User: What chemical problem does this site on the bacterial Fido domain-containing protein pose?

Reply: Its helices and loops mix aromatic and aliphatic side chains with charged ones. A binder must cover the greasy surface without leaving polar groups buried and unpaired. Every structure and binding effect described here is computed rather than measured.

User: The target sequence is: MIDETQPLGVTNHEDISGLKQPQLTTRGARNAAELENITRAYLKYVFKPTRKKIQGDWITDKFIRDVHLNMFGDIWDWAGKYRTDSRNIGIDYHLIPEQIGVLCGDFKYWNSPHSSMPVLEVAARLQNRLTRIHPFANGNGRHARLITDIYLKSKNHRLPKWPQIQLMEQGNRIRNQYIEAMKKADQENYAPLIQFIDNFVGNEKEGTT

The starting 64-residue minibinder is: SLRDDVLQFVRDWIEAYENSEDKEAVYEEFRETLKSLHALDKNFGMLVQAEFVRGFRRVFFGVD

In silico complex, binder last:
Amino acid sequence: MIDETQPLGVTNHEDISGLKQPQLTTRGARNAAELENITRAYLKYVFKPTRKKIQGDWITDKFIRDVHLNMFGDIWDWAGKYRTDSRNIGIDYHLIPEQIGVLCGDFKYWNSPHSSMPVLEVAARLQNRLTRIHPFANGNGRHARLITDIYLKSKNHRLPKWPQIQLMEQGNRIRNQYIEAMKKADQENYAPLIQFIDNFVGNEKEGTT
Amino acid sequence: SLRDDVLQFVRDWIEAYENSEDKEAVYEEFRETLKSLHALDKNFGMLVQAEFVRGFRRVFFGVD
């Protein structure tokens, strides 16, 4: 279940013991450094010229950890490492390696010639499963969305323009829609999350009101 | 480094454009990519744009 009390687009800075750059003394400085690190990860994985479609099992345990490392590794020592503690959200941390393995096996099938699952449904399932597992100490939401973007890019599909600001704001209507879509996906009803993703793929702007 | 990543990004797209049999498709993909980059990180997008103005504008934007 997604934590409705946590901002979706920022790292929880209550514990900074893992901070690798001690000069980043304010929450704003740490947020800015994270954005730069994440943007460089996007250059590595997403903002490249389109290649041939990639089939098979290329989303692996190592890949999932490496993406998180590239997003946060300049700033935080927990980057790229599965958490080893209990949380209010996510699965029992002892089960994370196994459940990531199950997800990777599911992806191998979904991304094979034997599956007719629509591209946006695979994207929704990837994003929901990673969010539900909650494998890292922090950054799980942004990580799940980047994994989604990498998958869509590998299919030469248009990428969603994620409403990052609205997803960060407590009480925001779009954030609430996303949370509700995730709750439905937790019950294996992916249609709302698919629709949420699709709404941001085809439109230049959301929130004309 | 940040600069190295920006330069590699520019090189990757120049190479794709020059090697493509459908240069208009690569250009359109590049334009959409820049929109996505600006939506993600406006300041980083401006830095990339500045590097294109310095040395690669002619290849992508068709200006002298």

Call the best design so far the template. What happens when binder Asp5 goes to Thr, Glu29 to Phe and Leu40 to Ala?

Reply: Asp5 forms a salt bridge with target Arg40, Glu29 bonds to target Thr50 and Lys153, and Leu40 rests on target Thr39, Tyr42 and Phe47. The variant scores far below the template and has no reliable placement. Losing both charge pairing and nonpolar bulk may explain it.

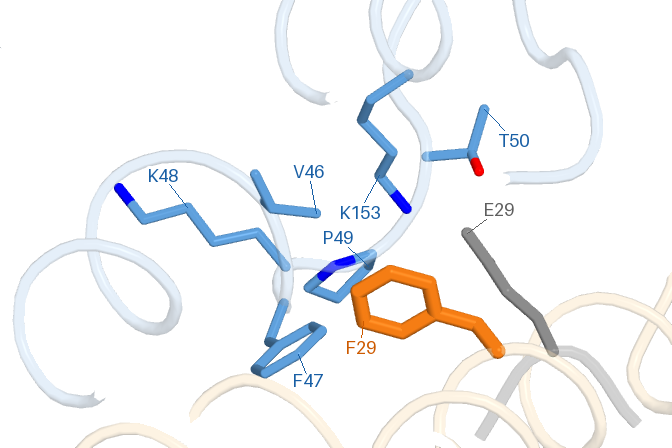
Glu29 to Phe is overlaid on the template's pose near target Thr50 and Lys153, with the old side chain gray, the new orange and target residues blue. These views use one predicted model apiece and draw its polar contacts as dashes; the text goes by what most predictions agree on, which may be fewer bonds.

User: What about Phe9 to Val, Ala16 to Asp and Leu40 to Met?

Reply: Phe9 covers target Leu43 and Phe47, Ala16 meets target Pro49, and Leu40 also touches Phe47. The modelled interaction gets much weaker. Val9 keeps its partners and Asp16 pairs with target Arg51, but Met40 loses Phe47, suggesting poorer coverage of that ring.

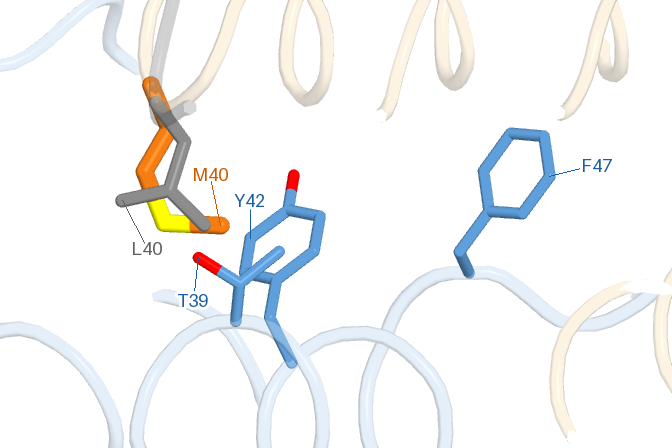
Leu40 to Met is shown with target Thr39, Tyr42 and Phe47.

User: And Ala39 to Ser with Asp41 to Thr, in the binder's second helix?

Reply: Ala39 has no stable partner, while Asp41 touches target Leu35 and hydrogen-bonds to target Thr39. Predicted binding is about unchanged, and the template stays. Thr41 meets Thr39 without the hydrogen bond, which therefore seems dispensable.

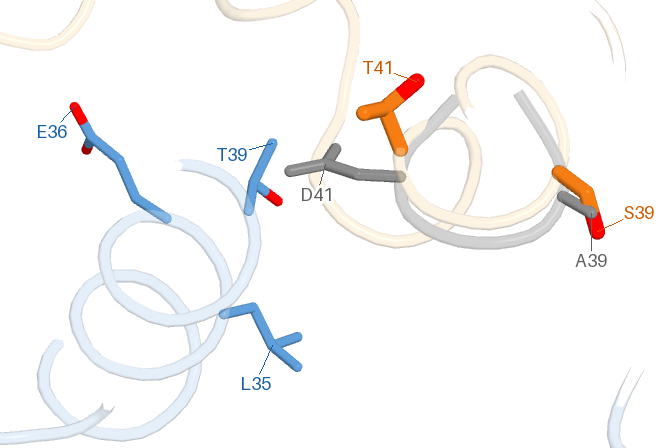
Asp41 to Thr and Ala39 to Ser appear with target Leu35, Glu36 and Thr39.

User: How do Leu37 to Asn and Leu40 to Ala fare?

Reply: Both leucines lie against target Phe47. These mutations are predicted to weaken binding greatly. No dependable pose emerges, probably because a polar amide and a methyl group shield an aromatic ring poorly.

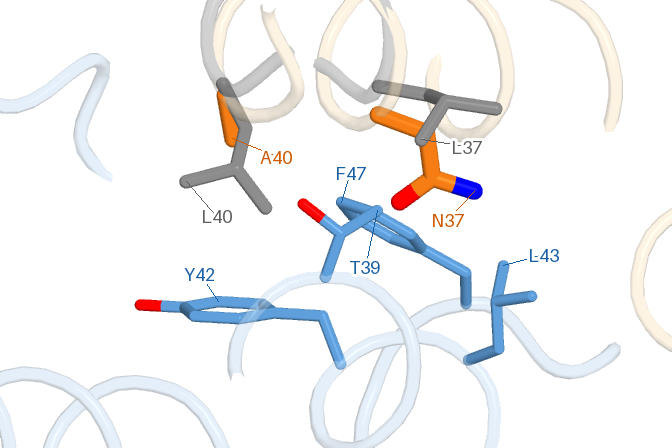
Leu37 to Asn and Leu40 to Ala are overlaid on the template's pose near target Tyr42 and Phe47.

User: Suppose the round changes Ser1 to Glu and Leu40 to Tyr.

Reply: Ser1's backbone hydrogen-bonds to target Arg40, and Leu40 spans target Thr39, Tyr42 and Phe47. This scores below the template. Glu1 only grazes Arg40, and Tyr40 misses Phe47, perhaps because a flat ring fits leucine's space poorly.

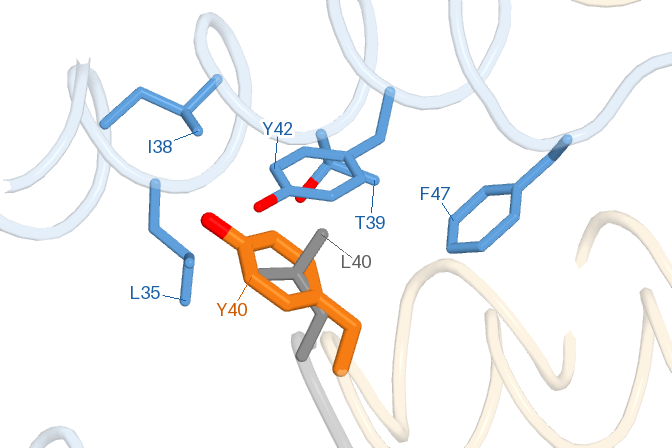
Leu40 to Tyr is drawn with target Thr39, Tyr42 and Phe47.

User: What follows from Leu2 to Phe and Phe9 to Lys?

Reply: In the first helix, Leu2 touches target Glu36, and Phe9 covers target Leu43 and Phe47. The modelled interaction becomes far weaker, with no trustworthy pose. Putting a charge on that nonpolar patch is a plausible cause.

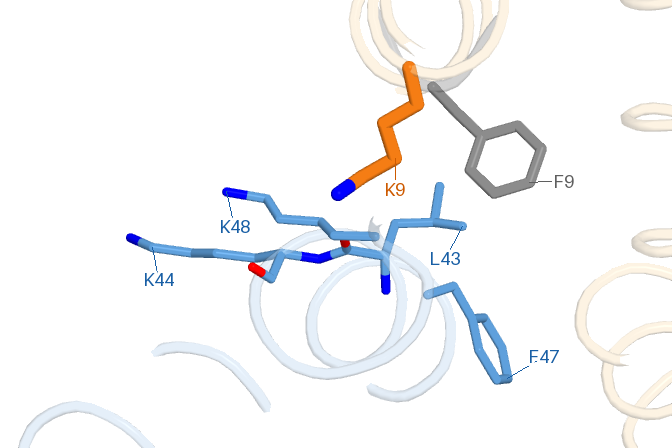
Phe9 to Lys is overlaid on the template's pose beside target Leu43 and Phe47.

User: And Leu2 to Met, Trp13 to Tyr and Leu40 to Arg?

Reply: Leu2 meets target Glu36, and Leu40 the target's Phe47 patch. Trp13 hydrogen-bonds to the Phe47 backbone and lies over target Lys48 and Pro49. The combination scores far below the template. Its placement is uncertain, but removing the indole or burying arginine could each be costly.

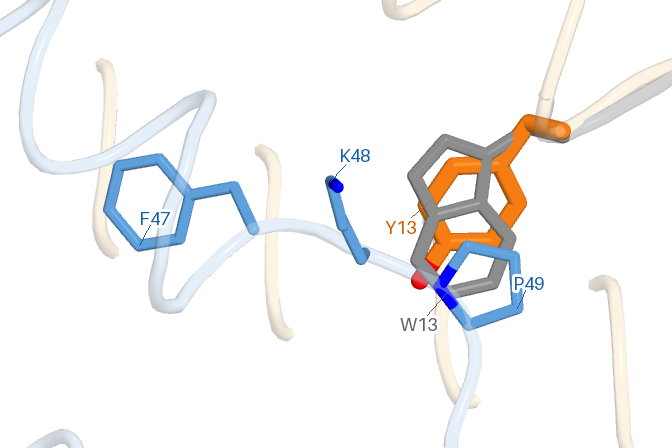
Trp13 to Tyr is overlaid on the template's pose by target Phe47, Lys48 and Pro49.

User: What do Glu29 to Trp and Asp41 to Glu do?

Reply: Glu29 bonds to target Thr50 and Lys153, and Asp41 to target Thr39. The pair is predicted to weaken binding sharply, leaving no credible pose. Tryptophan's bulk may not suit that polar corner.

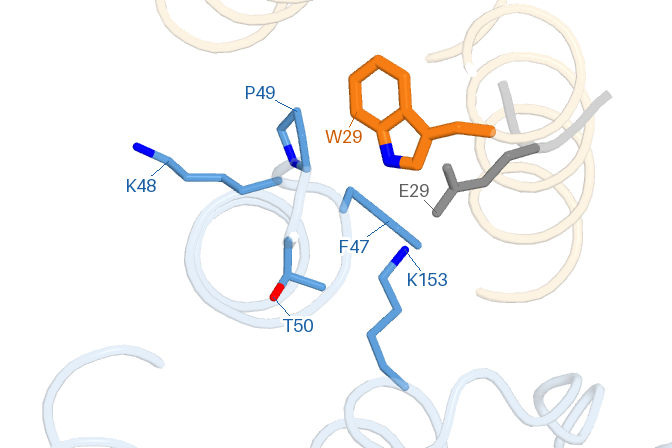
Glu29 to Trp is shown with target Pro49, Thr50 and Lys153.

User: How about Trp13 to Gln and Phe44 to Tyr?

Reply: Trp13 holds the target loop from Phe47 to Pro49, while Phe44 contacts target Thr39, Arg40 and Leu43. The modelled interaction gets much weaker, and the pose is unresolved. Glutamine offers less surface, and tyrosine may bury an unpaired hydroxyl.

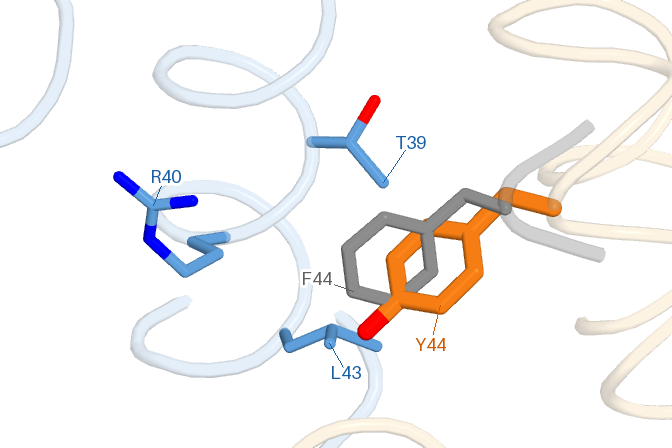
Phe44 to Tyr appears with target Thr39, Arg40 and Leu43.

User: What about Lys35 to Glu and Ser36 to Asn?

Reply: Lys35 has no lasting contact, and Ser36 touches target Phe47. This variant scores above the template and replaces it. Asn36 keeps Phe47, Glu35 forms a salt bridge with target Lys161, and binder Glu32 forms one with target Arg158. Matching these basic residues probably outweighs losses elsewhere, including binder Asp5's bridge to target Arg40.

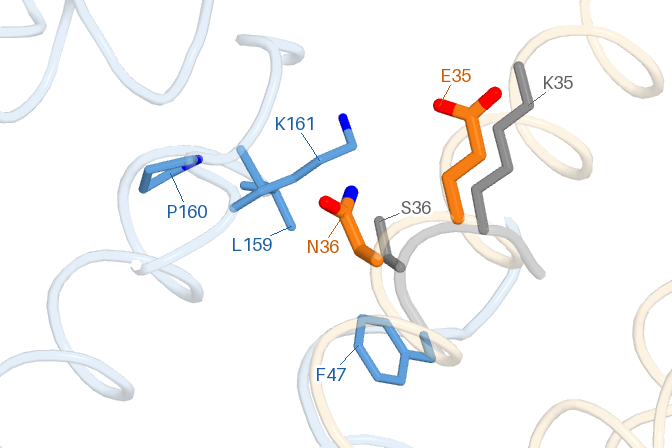
Lys35 to Glu and Ser36 to Asn are drawn with target Phe47, Leu159 and Lys161.

User: From there, what of Phe9 to Leu, Asn36 to Met and Phe44 to His?

Reply: Phe9 and Asn36 share target Phe47, and Phe44 meets target Thr39 and Leu43. These mutations are predicted to weaken binding severely. The binder shifts: Leu9 adds target Lys48, Met36 moves to target Tyr42, Val46 and Leu159, and His44 to target Leu35. Binder Asp41 loses target Thr39, so the new contacts may come at the expense of overall fit.

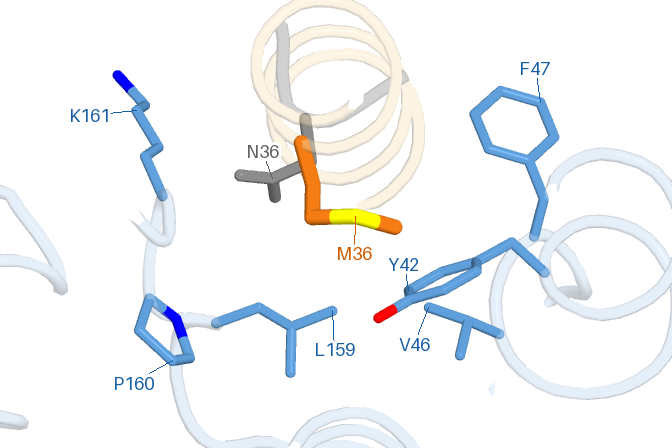
Asn36 to Met is shown with target Tyr42, Val46, Phe47 and Leu159.

User: And Glu29 to Lys with Phe44 to Trp?

Reply: Glu29 pairs with target Lys153, and Phe44 sits against target Thr39 and Leu43. The result scores far below the template, without a reliable pose. Repulsion between the lysines and crowding by tryptophan are both possible.

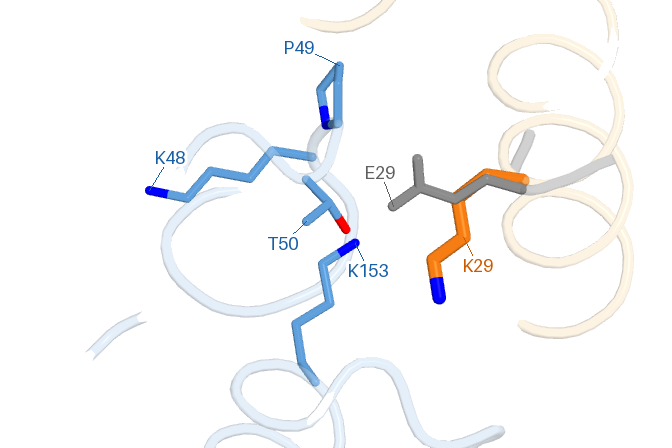
Glu29 to Lys is overlaid on the template's pose near target Thr50 and Lys153.

User: What comes of Asp12 to Trp and Gln49 to Met?

Reply: Asp12 only brushes target Pro49, and Gln49, in the third helix, has no regular partner. The modelled interaction gets stronger, making this the template. Trp12 spreads over target Leu43, Lys48 and Pro49, and binder Asp5 regains its salt bridge. Met49 makes no stable contact, so added burial by tryptophan is a plausible but unisolated cause.

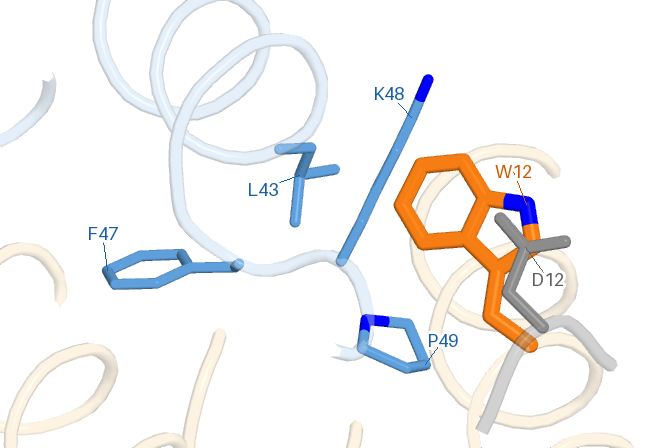
Asp12 to Trp appears with target Leu43, Lys48 and Pro49.

User: How do Gln8 to Glu and Leu47 to Asp fare?

Reply: Neither binder residue consistently touches the target. The variant scores below the template. Neither replacement engages the target, so contacts do not explain this.

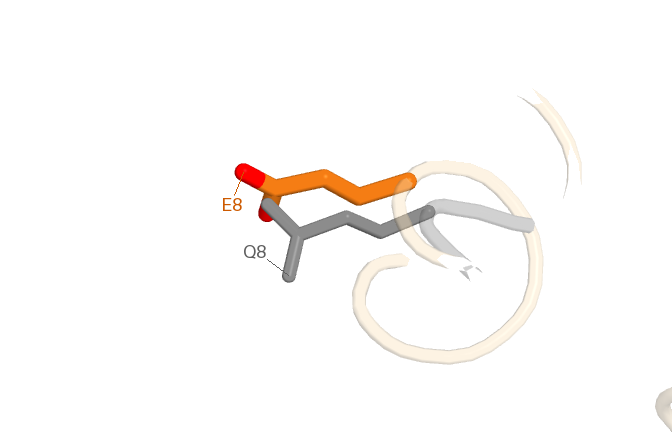
Gln8 to Glu is shown with no target residue near enough to draw.

User: What about Trp12 to Asp and Glu29 to Asp?

Reply: Trp12 covers target Leu43, Lys48 and Pro49, while Glu29 engages target Pro49, Thr50 and Lys153. The design scores about level with the template, which stays. Asp12 hardly reaches Pro49, but Asp29 keeps the bonds to Thr50 and Lys153. Either the shorter acid offsets the lost ring, or the ring matters less than it seemed to.

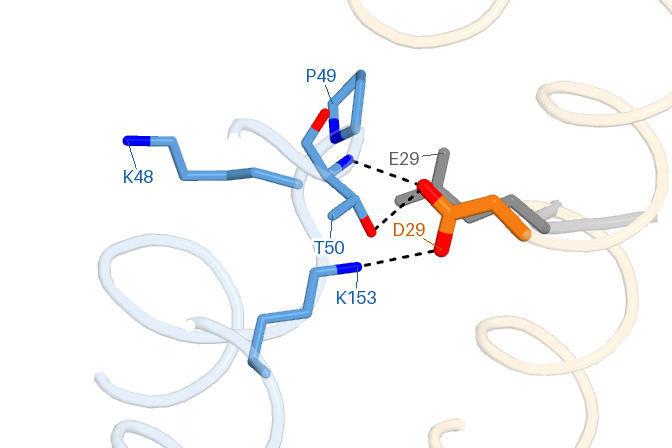
Glu29 to Asp is drawn with target Pro49, Thr50 and Lys153.

User: And Trp12 to Asp and Glu29 to Asp together with Asp41 to Thr?

Reply: Trp12 and Glu29 start with those same contacts, and Asp41 touches target Leu35 and bonds to target Thr39. This round is predicted to strengthen binding and gives the new template. The pose shifts: Asp12 touches Pro49, Asp29 has no steady partner, and Thr41 skims Thr39. Binder Leu2 gains target Glu36 and Thr39, binder Asn36 gains target Leu159, and binder Phe44 leaves target Thr39 and Leu43.

Only Thr41 distinguishes this from the previous round, so releasing the hydrogen bond may let the binder resettle. That seems to depend on context, since the same mutation alongside Ala39 to Ser makes little difference.

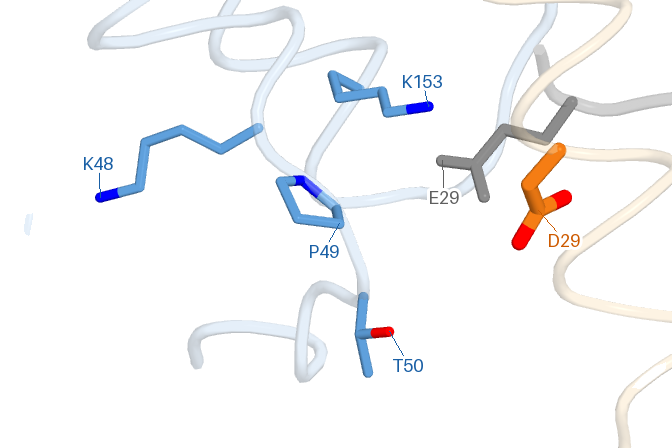
Glu29 to Asp is shown with target Lys48, Pro49, Thr50 and Lys153.

User: Which design is best overall?

Reply: That last template, which scores far above the start and has a confidently predicted interface. It carries Glu29 to Asp, Lys35 to Glu, Ser36 to Asn, Asp41 to Thr and Gln49 to Met.

Its sequence is: SLRDDVLQFVRDWIEAYENSEDKEAVYEDFRETLENLHALTKNFGMLVMAEFVRGFRRVFFGVD

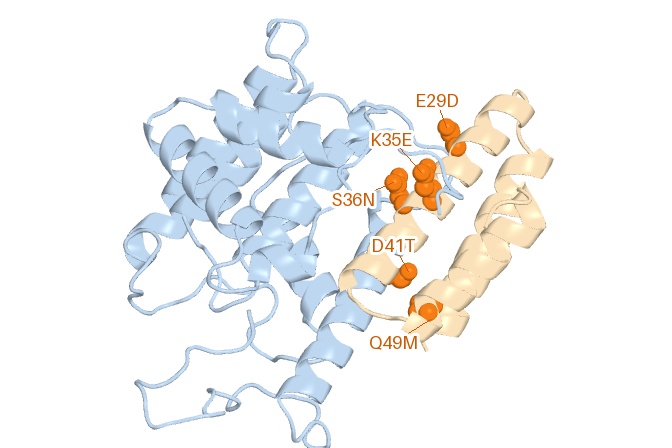
The final complex shows the target in pale blue and the binder in pale orange, with side chains that differ from the start as orange spheres.

User: So what does this target want from a binder?

Reply: The predictions favor nonpolar coverage of target Leu43 and Phe47 by binder Phe9, Leu37 and Leu40, with Trp13 bonding to the target's loop backbone. They also favor keeping binder Phe44, which ends up against target Leu35, Ile38 and Gln164. At the rim, they favor an acid at binder position 35 facing target Lys161. In the final pose, neutral threonine suits binder position 41, and binder Asn43 hydrogen-bonds to the backbone of target Trp162.

They disfavor shrinking, enlarging or charging the nonpolar cluster, and putting an aromatic or basic residue at binder position 29. Because the mutations come in groups, these preferences for individual positions remain inferences.